# Reading a nanobody's interface with ribonuclease P protein component 1

The starting design is a 121-residue nanobody that rests its three CDR loops and part of its framework against strands and loops of the target, ribonuclease P protein component 1 from Euryarchaeota. All structures and binding effects here are computed, and none has been tested by experiment.

Target: MSARKILAVLRSGIIGKEVEVLASPDPSLIGVRGEVIDETRKTLKILRGSKAVVLAKENVVLLIDGLRVDGKLLLGRPEERLKKRYRI

Starting binder: QVQLVETGGGSVQAGDSLTLSCAASERISSFYRIGWYRQVPGKEREPVAALLVETGATNYADSVEGRFTISRDNAKNTMYLRMSSLKPEDTAVYYCAALVETSDGEYYRYWGQGTQVTVSS

Modelled complex:
Amino acid sequence: MSARKILAVLRSGIIGKEVEVLASPDPSLIGVRGEVIDETRKTLKILRGSKAVVLAKENVVLLIDGLRVDGKLLLGRPEERLKKRYRI
Amino acid sequence: QVQLVETGGGSVQAGDSLTLSCAASERISSFYRIGWYRQVPGKEREPVAALLVETGATNYADSVEGRFTISRDNAKNTMYLRMSSLKPEDTAVYYCAALVETSDGEYYRYWGQGTQVTVSS
């Protein structure tokens, strides 16, 4: 797994990107796919059809740009992640 | 029912700047999110820049961070993409987009027709 590719995802804007939920404590969310339409420090809002689904970043593993990304890595605002040092 | 019309595309040299405009048929202040996407033939359309209307928060693709700026002028009902330090890899058809939230809590996306940007080395 390429750490550089994951870092690029963490440090780029993900609003507008298609994501898929690979893991969640809520089994009804597994397999849900949608475009990210909004983001807070702790949540992502993705669009499934015409309805929004809110994901807690800390609770999910996502497929983004073909990469498995632990949602805990996405915690914080995008500008904070640009400056963050990751051990991955 | 929302119409978006891009203008400002064209051919330029590497290092040049170019500003794209997108006129909307509805008030931009009523949209949930505005944005710009681009598409190279044979590839999927990719996000470039987005702006959340309520907060003004912006988001950029890594490849354009620091070089492109999304903005809007609510009085002119127009969104913009200012592109500086253009590179040949920025060559693409650029689309403006609006995401509208209805009173029923549903989200609908609208696209412009696209405008070609070509950057020569």
């Amino acid at each position: 797994m390429s750490a550089r590719k994951i870092l690029a995802v963490l440090r780029s804007g993900i609003i507008g990107k298609e994501v898929e939920v690979l893991a969640s404590p809520d089994p009804s969310l597994i397999g849900v796919r949608g475009e990210v339409i909004d983001e807070t420090r702790k949540t992502l809002k993705i669009l499934r059809g015409s309805k929004a689904v809110v994901l807690a970043k800390e609770n999910v593993v996502l497929l983004i740009d073909g990469l498995r990304v632990d949602g805990k890595l996405l915690l914080g605002r995008p500008e904070e992640r640009l400056k963050k040092r990751y051990r991955i | 029912q929302v119409q978006l019309v891009e203008t400002g595309g064209g051919s330029v040299q590497a290092g040049d700047s170019l500003t794209l405009s997108c006129a909307a048929s509805e008030r931009i202040s009523s949209f949930y999110r505005i944005g710009w996407y681009r598409q190279v033939p044979g590839k999927e359309r990719e996000p470039v820049a987005a702006l959340l209307v309520e907060t003004g928060a912006t988001n950029y693709a890594d490849s354009v961070e620091g070089r492109f700026t999304i903005s809007r002028d609510n009085a002119k009902n127009t969104m913009y993409l200012r592109m500086s330090s253009l590179k040949p890899e920025d060559t693409a058809v650029y689309y403006c987009a609006a995401l509208v939230e209805t009173s029923d809590g549903e989200y609908y996306r609208y696209w412009g027709q696209g405008t070609q940007v070509t950057v020569s080395s």

Numbering is sequential along each chain, with no antibody scheme applied. Binder R33, Y37 and R109 meet target E35, while binder Y32, L99 and Y107 pack against target I37. Binder N59 and Y60 lie along the target loop around G13, and CDR3 reaches target S50 and K51. Each variant is made from the current lead, initially this design, and compared with it.

## Y107V

Problem: Binder Y107 in CDR3 packs against target I37, L47 and A52 and shares a backbone hydrogen bond with S50. Is Y107V predicted to make the binder stickier?

Solution: No, less sticky, so the lead stays. The model cannot place this variant reliably. Valine is probably too short to cover the hydrophobic patch under the ring.

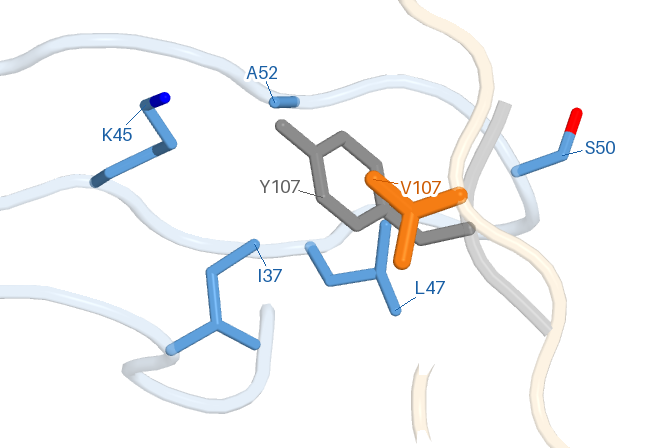
Y107V near target I37, L47, S50 and A52, with the old side chain gray, the new one orange and target residues blue. Throughout, dashed lines are the polar contacts of just the one model drawn; the text goes by what most predictions agree on, which may be fewer bonds.

## N59D

Problem: Binder N59 in CDR2 rests against target G13 and I15. Is N59D expected to bind more tightly or more loosely?

Solution: More tightly, and it becomes the lead. D59 keeps that packing and adds hydrogen bonds to the backbone of target I14 and I15, while binder Y32 stops packing against target D38. A carboxylate accepts backbone hydrogen bonds well, which may outweigh the like charge of nearby target E39.

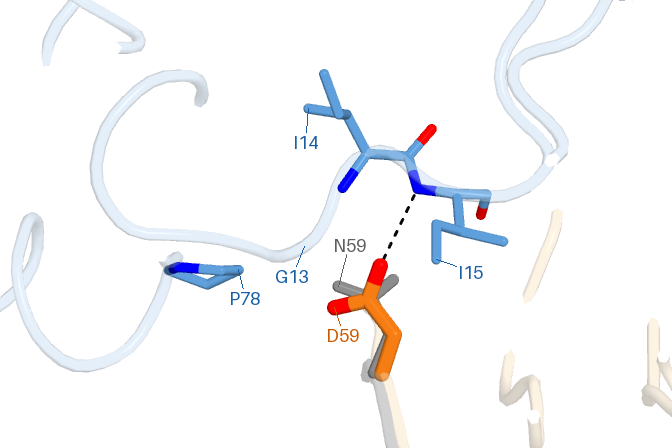
N59D beside target G13, I14 and I15.

## G105Y

Problem: Binder G105 in CDR3 only grazes target S50. Could G105Y boost predicted binding?

Solution: No, it likely reduces binding sharply, and the lead stands. No dependable pose emerges. The loop may need glycine's flexibility or lack room for a ring.

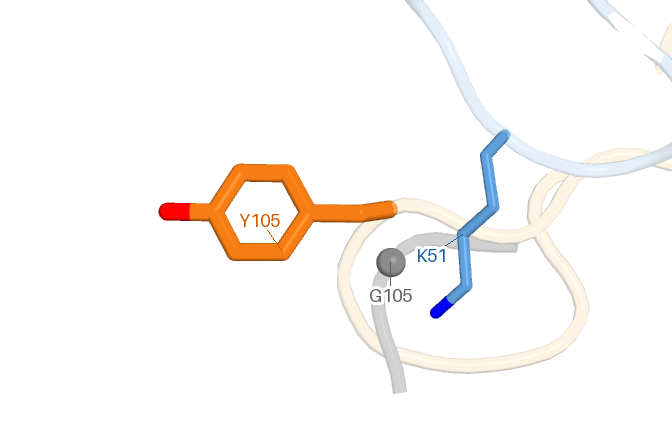
G105Y overlaid on the lead's pose, near target K51.

## Y107L

Problem: Binder Y107 covers target I37, L47 and A52. Does Y107L make the modelled binder stickier?

Solution: No, far less sticky, and the swap is dropped. Its placement is again uncertain. Since both valine and leucine fall short, this site seems to need a broad ring as well as hydrophobicity.

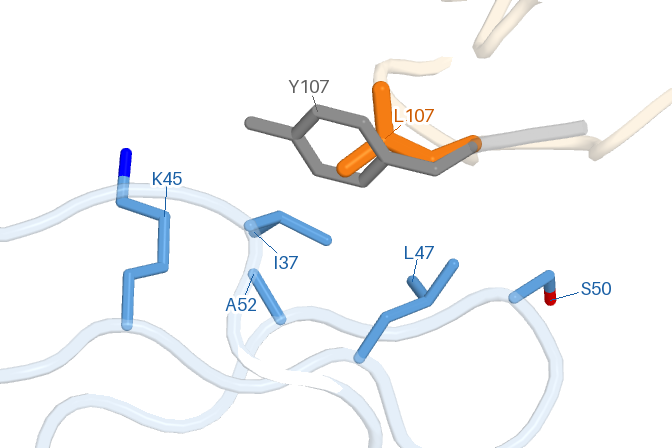
Y107L near target I37, L47, S50 and A52.

## A57G

Problem: Binder A57 in CDR2 brushes target R77. Is A57G predicted to tighten or loosen binding?

Solution: Neither; it binds about as well in the model, so alanine stays. G57 makes no lasting contact, suggesting that the methyl group contributes little.

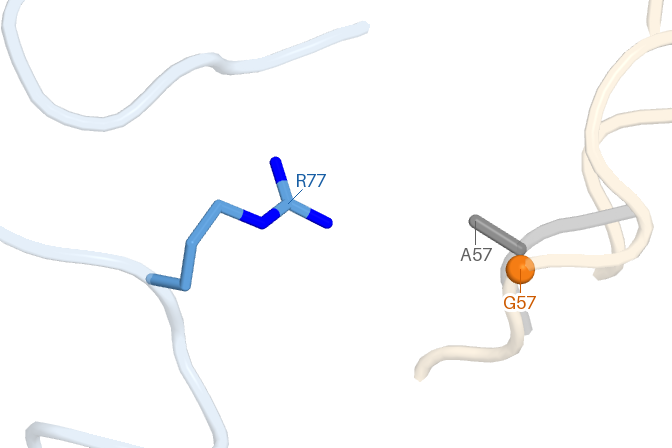
A57G near target R77.

## L52I

Problem: Binder L52 in CDR2 makes only glancing contact with target I37 and D38. Could L52I boost computed affinity?

Solution: Yes, it likely boosts binding, and it is carried forward. I52 packs against target I15 and D38. Binder Y32 regains its packing against target D38, binder T58 makes a backbone hydrogen bond to target R77, and binder E65 meets target L82. Moving the side chain's branch point apparently improves the fit.

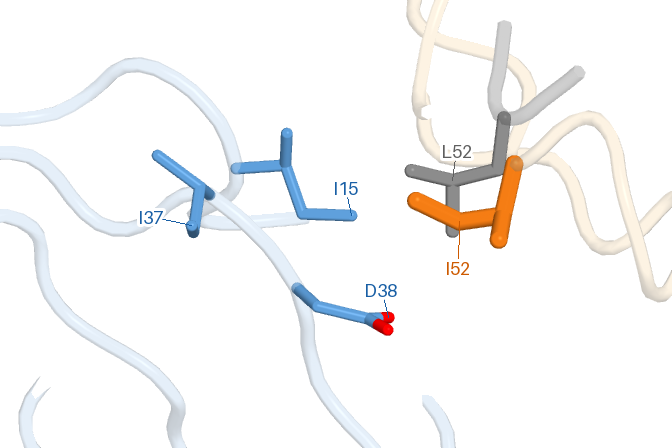
L52I among target I15, I37 and D38.

## R33Q

Problem: Binder R33 in CDR1 packs against target I15 and I37, forms a salt bridge with E35 and hydrogen-bonds to the V36 backbone. Is R33Q predicted to be stickier?

Solution: No, much less sticky, so the lead is unchanged. The variant has no trustworthy pose. Glutamine lacks the charge and shortens the hydrocarbon stem, and either loss could matter.

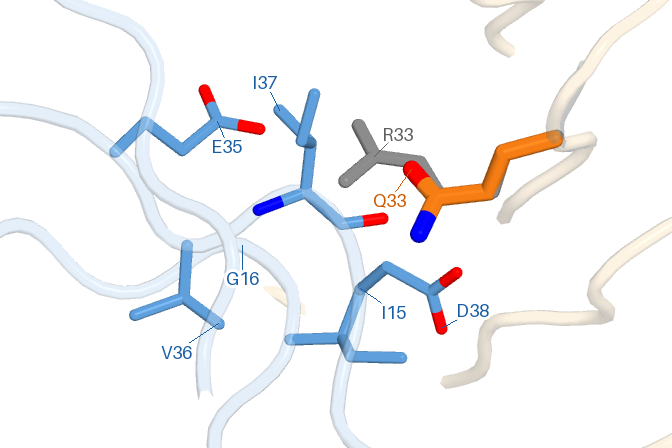
R33Q overlaid on the lead's pose, near target I15, E35, V36 and I37.

## D59N

Problem: Binder D59 packs against target G13 and I15 and hydrogen-bonds to the backbone from G13 to I15, close to the negative E39. Should D59N bind more tightly or more loosely in the model?

Solution: More loosely, so aspartate stays. N59 keeps the packing and the bonds to I14 and I15 but loses the one to G13. Backbone hydrogen bonds from binder T58 to target R77 and binder D62 to target S12 also disappear. Aspartate may anchor this loop more firmly.

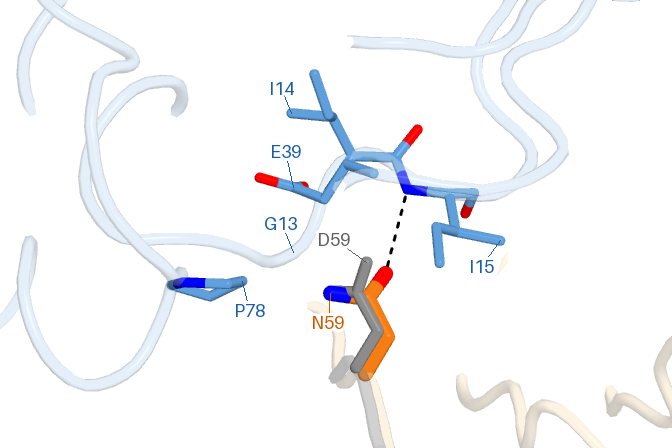
D59N near target G13, I14, I15 and E39.

## A57R

Problem: Binder A57 sits at the fringe, just reaching target R77. Could A57R boost predicted binding?

Solution: Yes, it likely does, and it becomes the lead. R57 holds no consistent contact. Binder Y108 gains packing against target S50, while the T58 and E65 contacts go. These shifts do not explain the gain, though attraction to target D38 and E39 is possible.

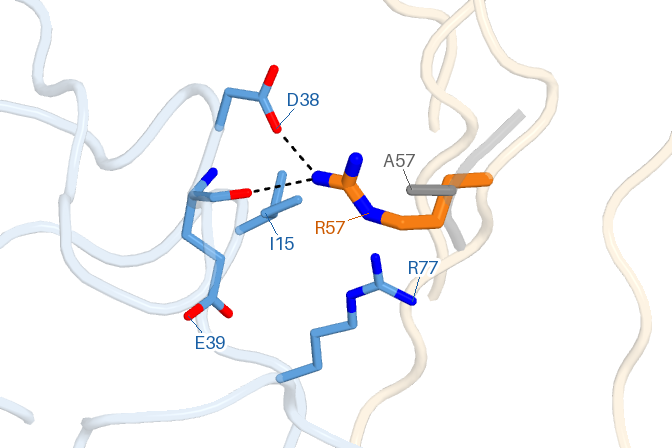
A57R near target D38, E39 and R77.

## R33Q with R57 present

Problem: Binder R33 now touches target I15 and keeps its bonds to E35 and the V36 backbone. Is R33Q expected to make this lead stickier?

Solution: No, far less sticky, and it is set aside. Again the model finds no reliable placement. A neutral, polar tip seems poorly suited to this spot.

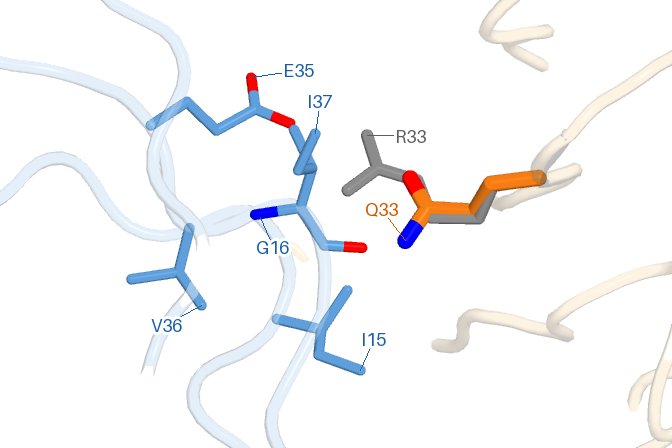
R33Q overlaid on the lead's pose, beside target I15, E35 and V36.

## Y32Q

Problem: Binder Y32 in CDR1 packs against target D38 and hydrogen-bonds to D38 and K45. Does Y32Q tighten or loosen modelled binding?

Solution: It loosens it greatly, so tyrosine stays. Q32 merely skims target I37, and binder Y108 loses its packing against target S50. Glutamine can form hydrogen bonds but probably lacks the ring's reach and flat surface.

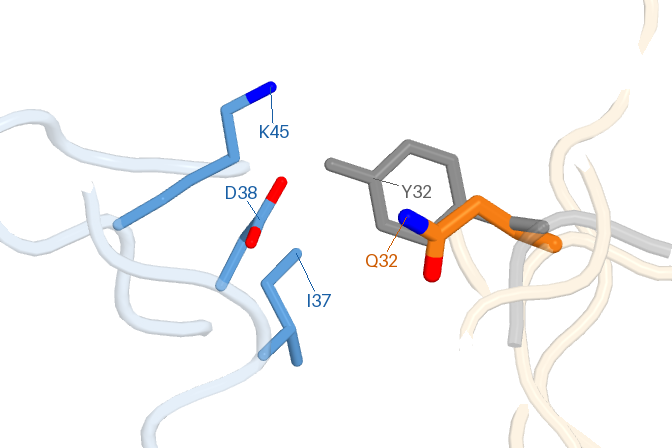
Y32Q near target I37, D38 and K45.

## D59N with R57 present

Problem: Binder D59 packs against target G13 and I15 and bonds to the I14 and I15 backbone, still near E39. Could D59N boost predicted binding in this lead?

Solution: No, it likely reduces binding, and the lead holds. N59 makes the same packing and bonds, although binder D62 again loses its backbone bond to target S12. The local contacts alone do not explain the preference; bonds to a charged acceptor may simply be stronger.

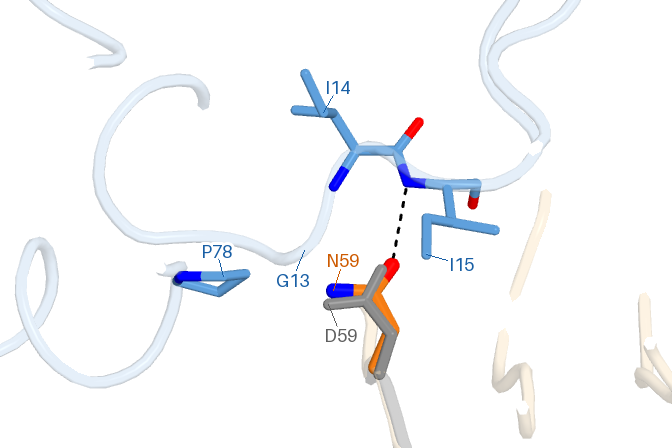
D59N beside target G13, I14 and I15.

## I52F, D104S and Y108E

Problem: Binder I52 packs against target I15 and D38. In CDR3, D104 grazes target K51 and Y108 rests on target S50. Are I52F, D104S and Y108E together predicted to make the binder stickier?

Solution: Yes, stickier, and all three are carried forward. F52 adds target I37 to its packing, while S104 and E108 make no persistent contact. New hydrogen bonds join binder R33 to the target I37 backbone, binder E106 to target S50, and binder Y107 to target K45, which binder Y32 releases. A ring spanning both isoleucines plausibly helps, but no single swap can be credited.

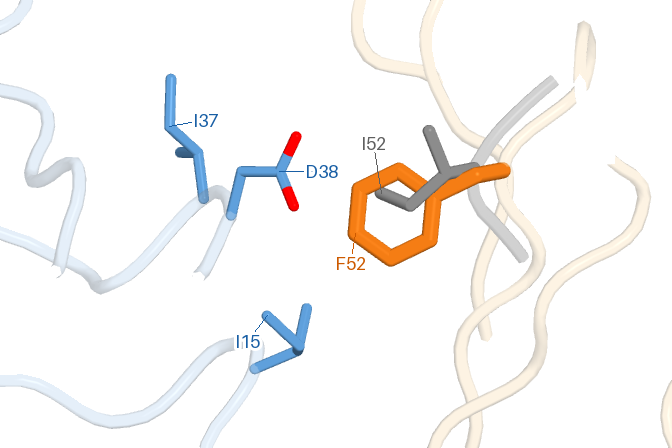
I52F among target I15, I37 and D38.

## R33L

Problem: Binder R33 packs against target I15, pairs with E35 and bonds to the I37 backbone. Is R33L expected to bind more tightly or more loosely?

Solution: More tightly, making it the new lead. L33 gives up the polar bonds and packs against both I15 and I37. Binder Y32 gains packing and a hydrogen bond to the backbone at target I37, and binder L99 reaches target L47, though binder Y107 loses its bond to target K45.

The salt bridge thus appears dispensable in this lead. Hydrophobic contact may matter more: leucine and arginine's long stem both supply it, while glutamine offers less.

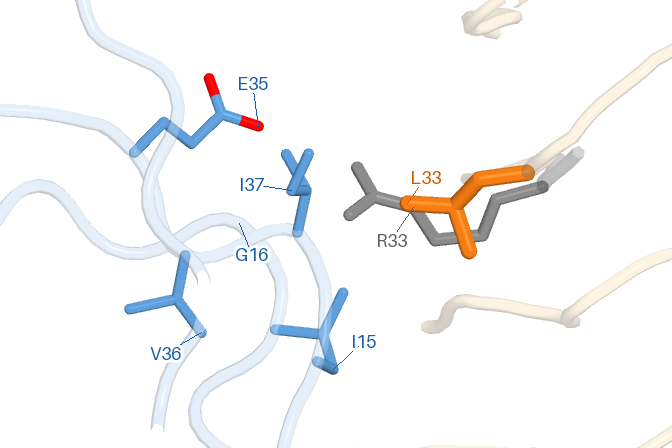
R33L near target I15, E35 and I37.

## L33G

Problem: Binder L33 lies against target I15 and I37. Could L33G boost computed affinity?

Solution: No, it likely reduces binding, so leucine stays. G33 has no stable contact, and the recent gains at binder Y32 and L99 vanish, although binder Y107 recovers its bond to target K45. This suggests that leucine's own packing helps, beyond any benefit from removing arginine.

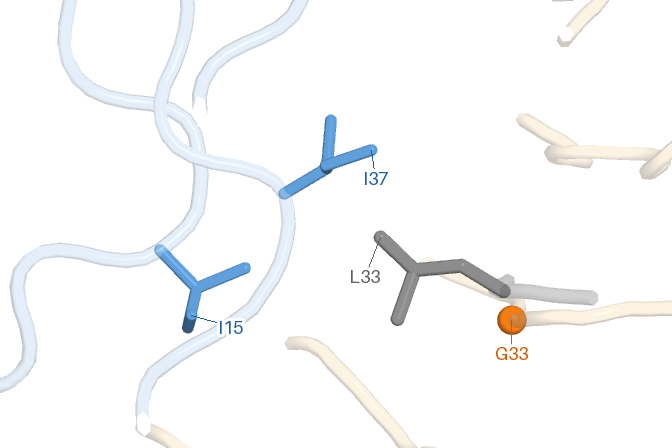
L33G near target I15 and I37.

## F52K, D59F and E106H

Problem: Binder F52 covers target I15, I37 and D38, binder D59 bonds to the target I14 and I15 backbone, and binder E106 in CDR3 contacts target S50 and K51. Are F52K, D59F and E106H together predicted to be stickier?

Solution: No, far less sticky, and none is kept. K52 forms a salt bridge with target D38 but leaves both isoleucines. F59 retains only packing against I15, and H106 scarcely reaches S50 and K51. Binder R57 trades a salt bridge with target D38 for one with E79, and binder Y32 and D62 lose hydrogen bonds. The new charge pairs probably cannot repay these losses, but the blame cannot be divided among the swaps.

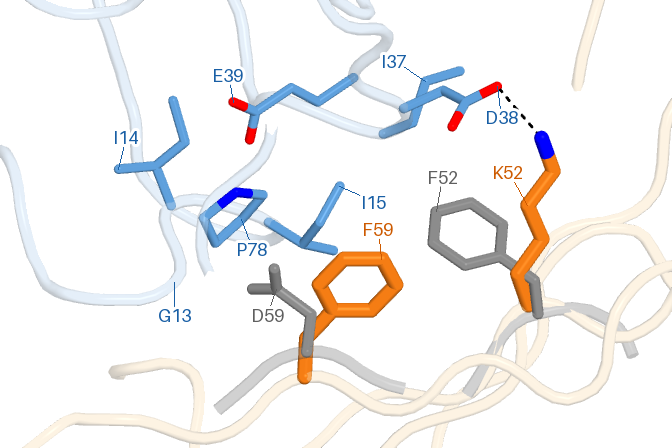
D59F and F52K near target G13, I14, I15, I37 and D38.

## R109S

Problem: Binder R109 in CDR3 forms a salt bridge with target E35. Does R109S tighten or loosen predicted binding?

Solution: It loosens it greatly, and the lead stays. The model cannot settle on a pose. With R33 already replaced, this swap removes the remaining positive partner of E35, and serine is probably too short to compensate.

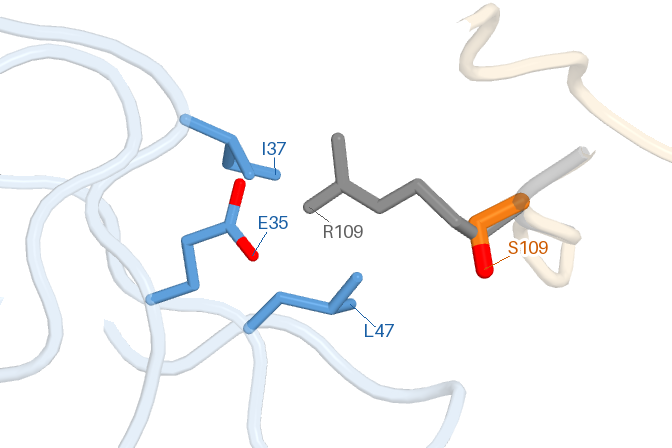
R109S overlaid on the lead's pose, near target E35, I37 and L47.

## What this target wants from a binder

The best design carries R33L, L52F, A57R, N59D, D104S and Y108E. It is predicted to bind far better than the start, with a confidently modelled interface.

Final binder: QVQLVETGGGSVQAGDSLTLSCAASERISSFYLIGWYRQVPGKEREPVAALFVETGRTDYADSVEGRFTISRDNAKNTMYLRMSSLKPEDTAVYYCAALVETSSGEYERYWGQGTQVTVSS

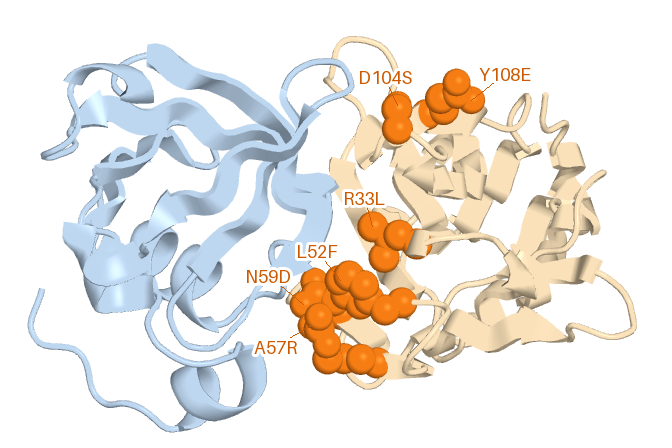
The final complex, with the target pale blue, the binder pale orange and side chains that differ from the start as orange spheres.

The predictions favor hydrophobic cover over target I15, I37 and L47, supplied by binder L33, F52 and L99 and the rings of Y32 and Y107. Around that patch, they favor aspartate at binder position 59 for the backbone of target I14 and I15, and arginine at 109 for target E35. Arginine is also preferred at 57, where it pairs with target D38 in the final model. Binder Y37, Y60, D62 and E106 add hydrogen bonds, though their individual value is not isolated.

The predictions argue against glutamine at binder position 32, glutamine or glycine at 33, asparagine at 59, tyrosine in place of G105, valine or leucine at 107, and serine at 109.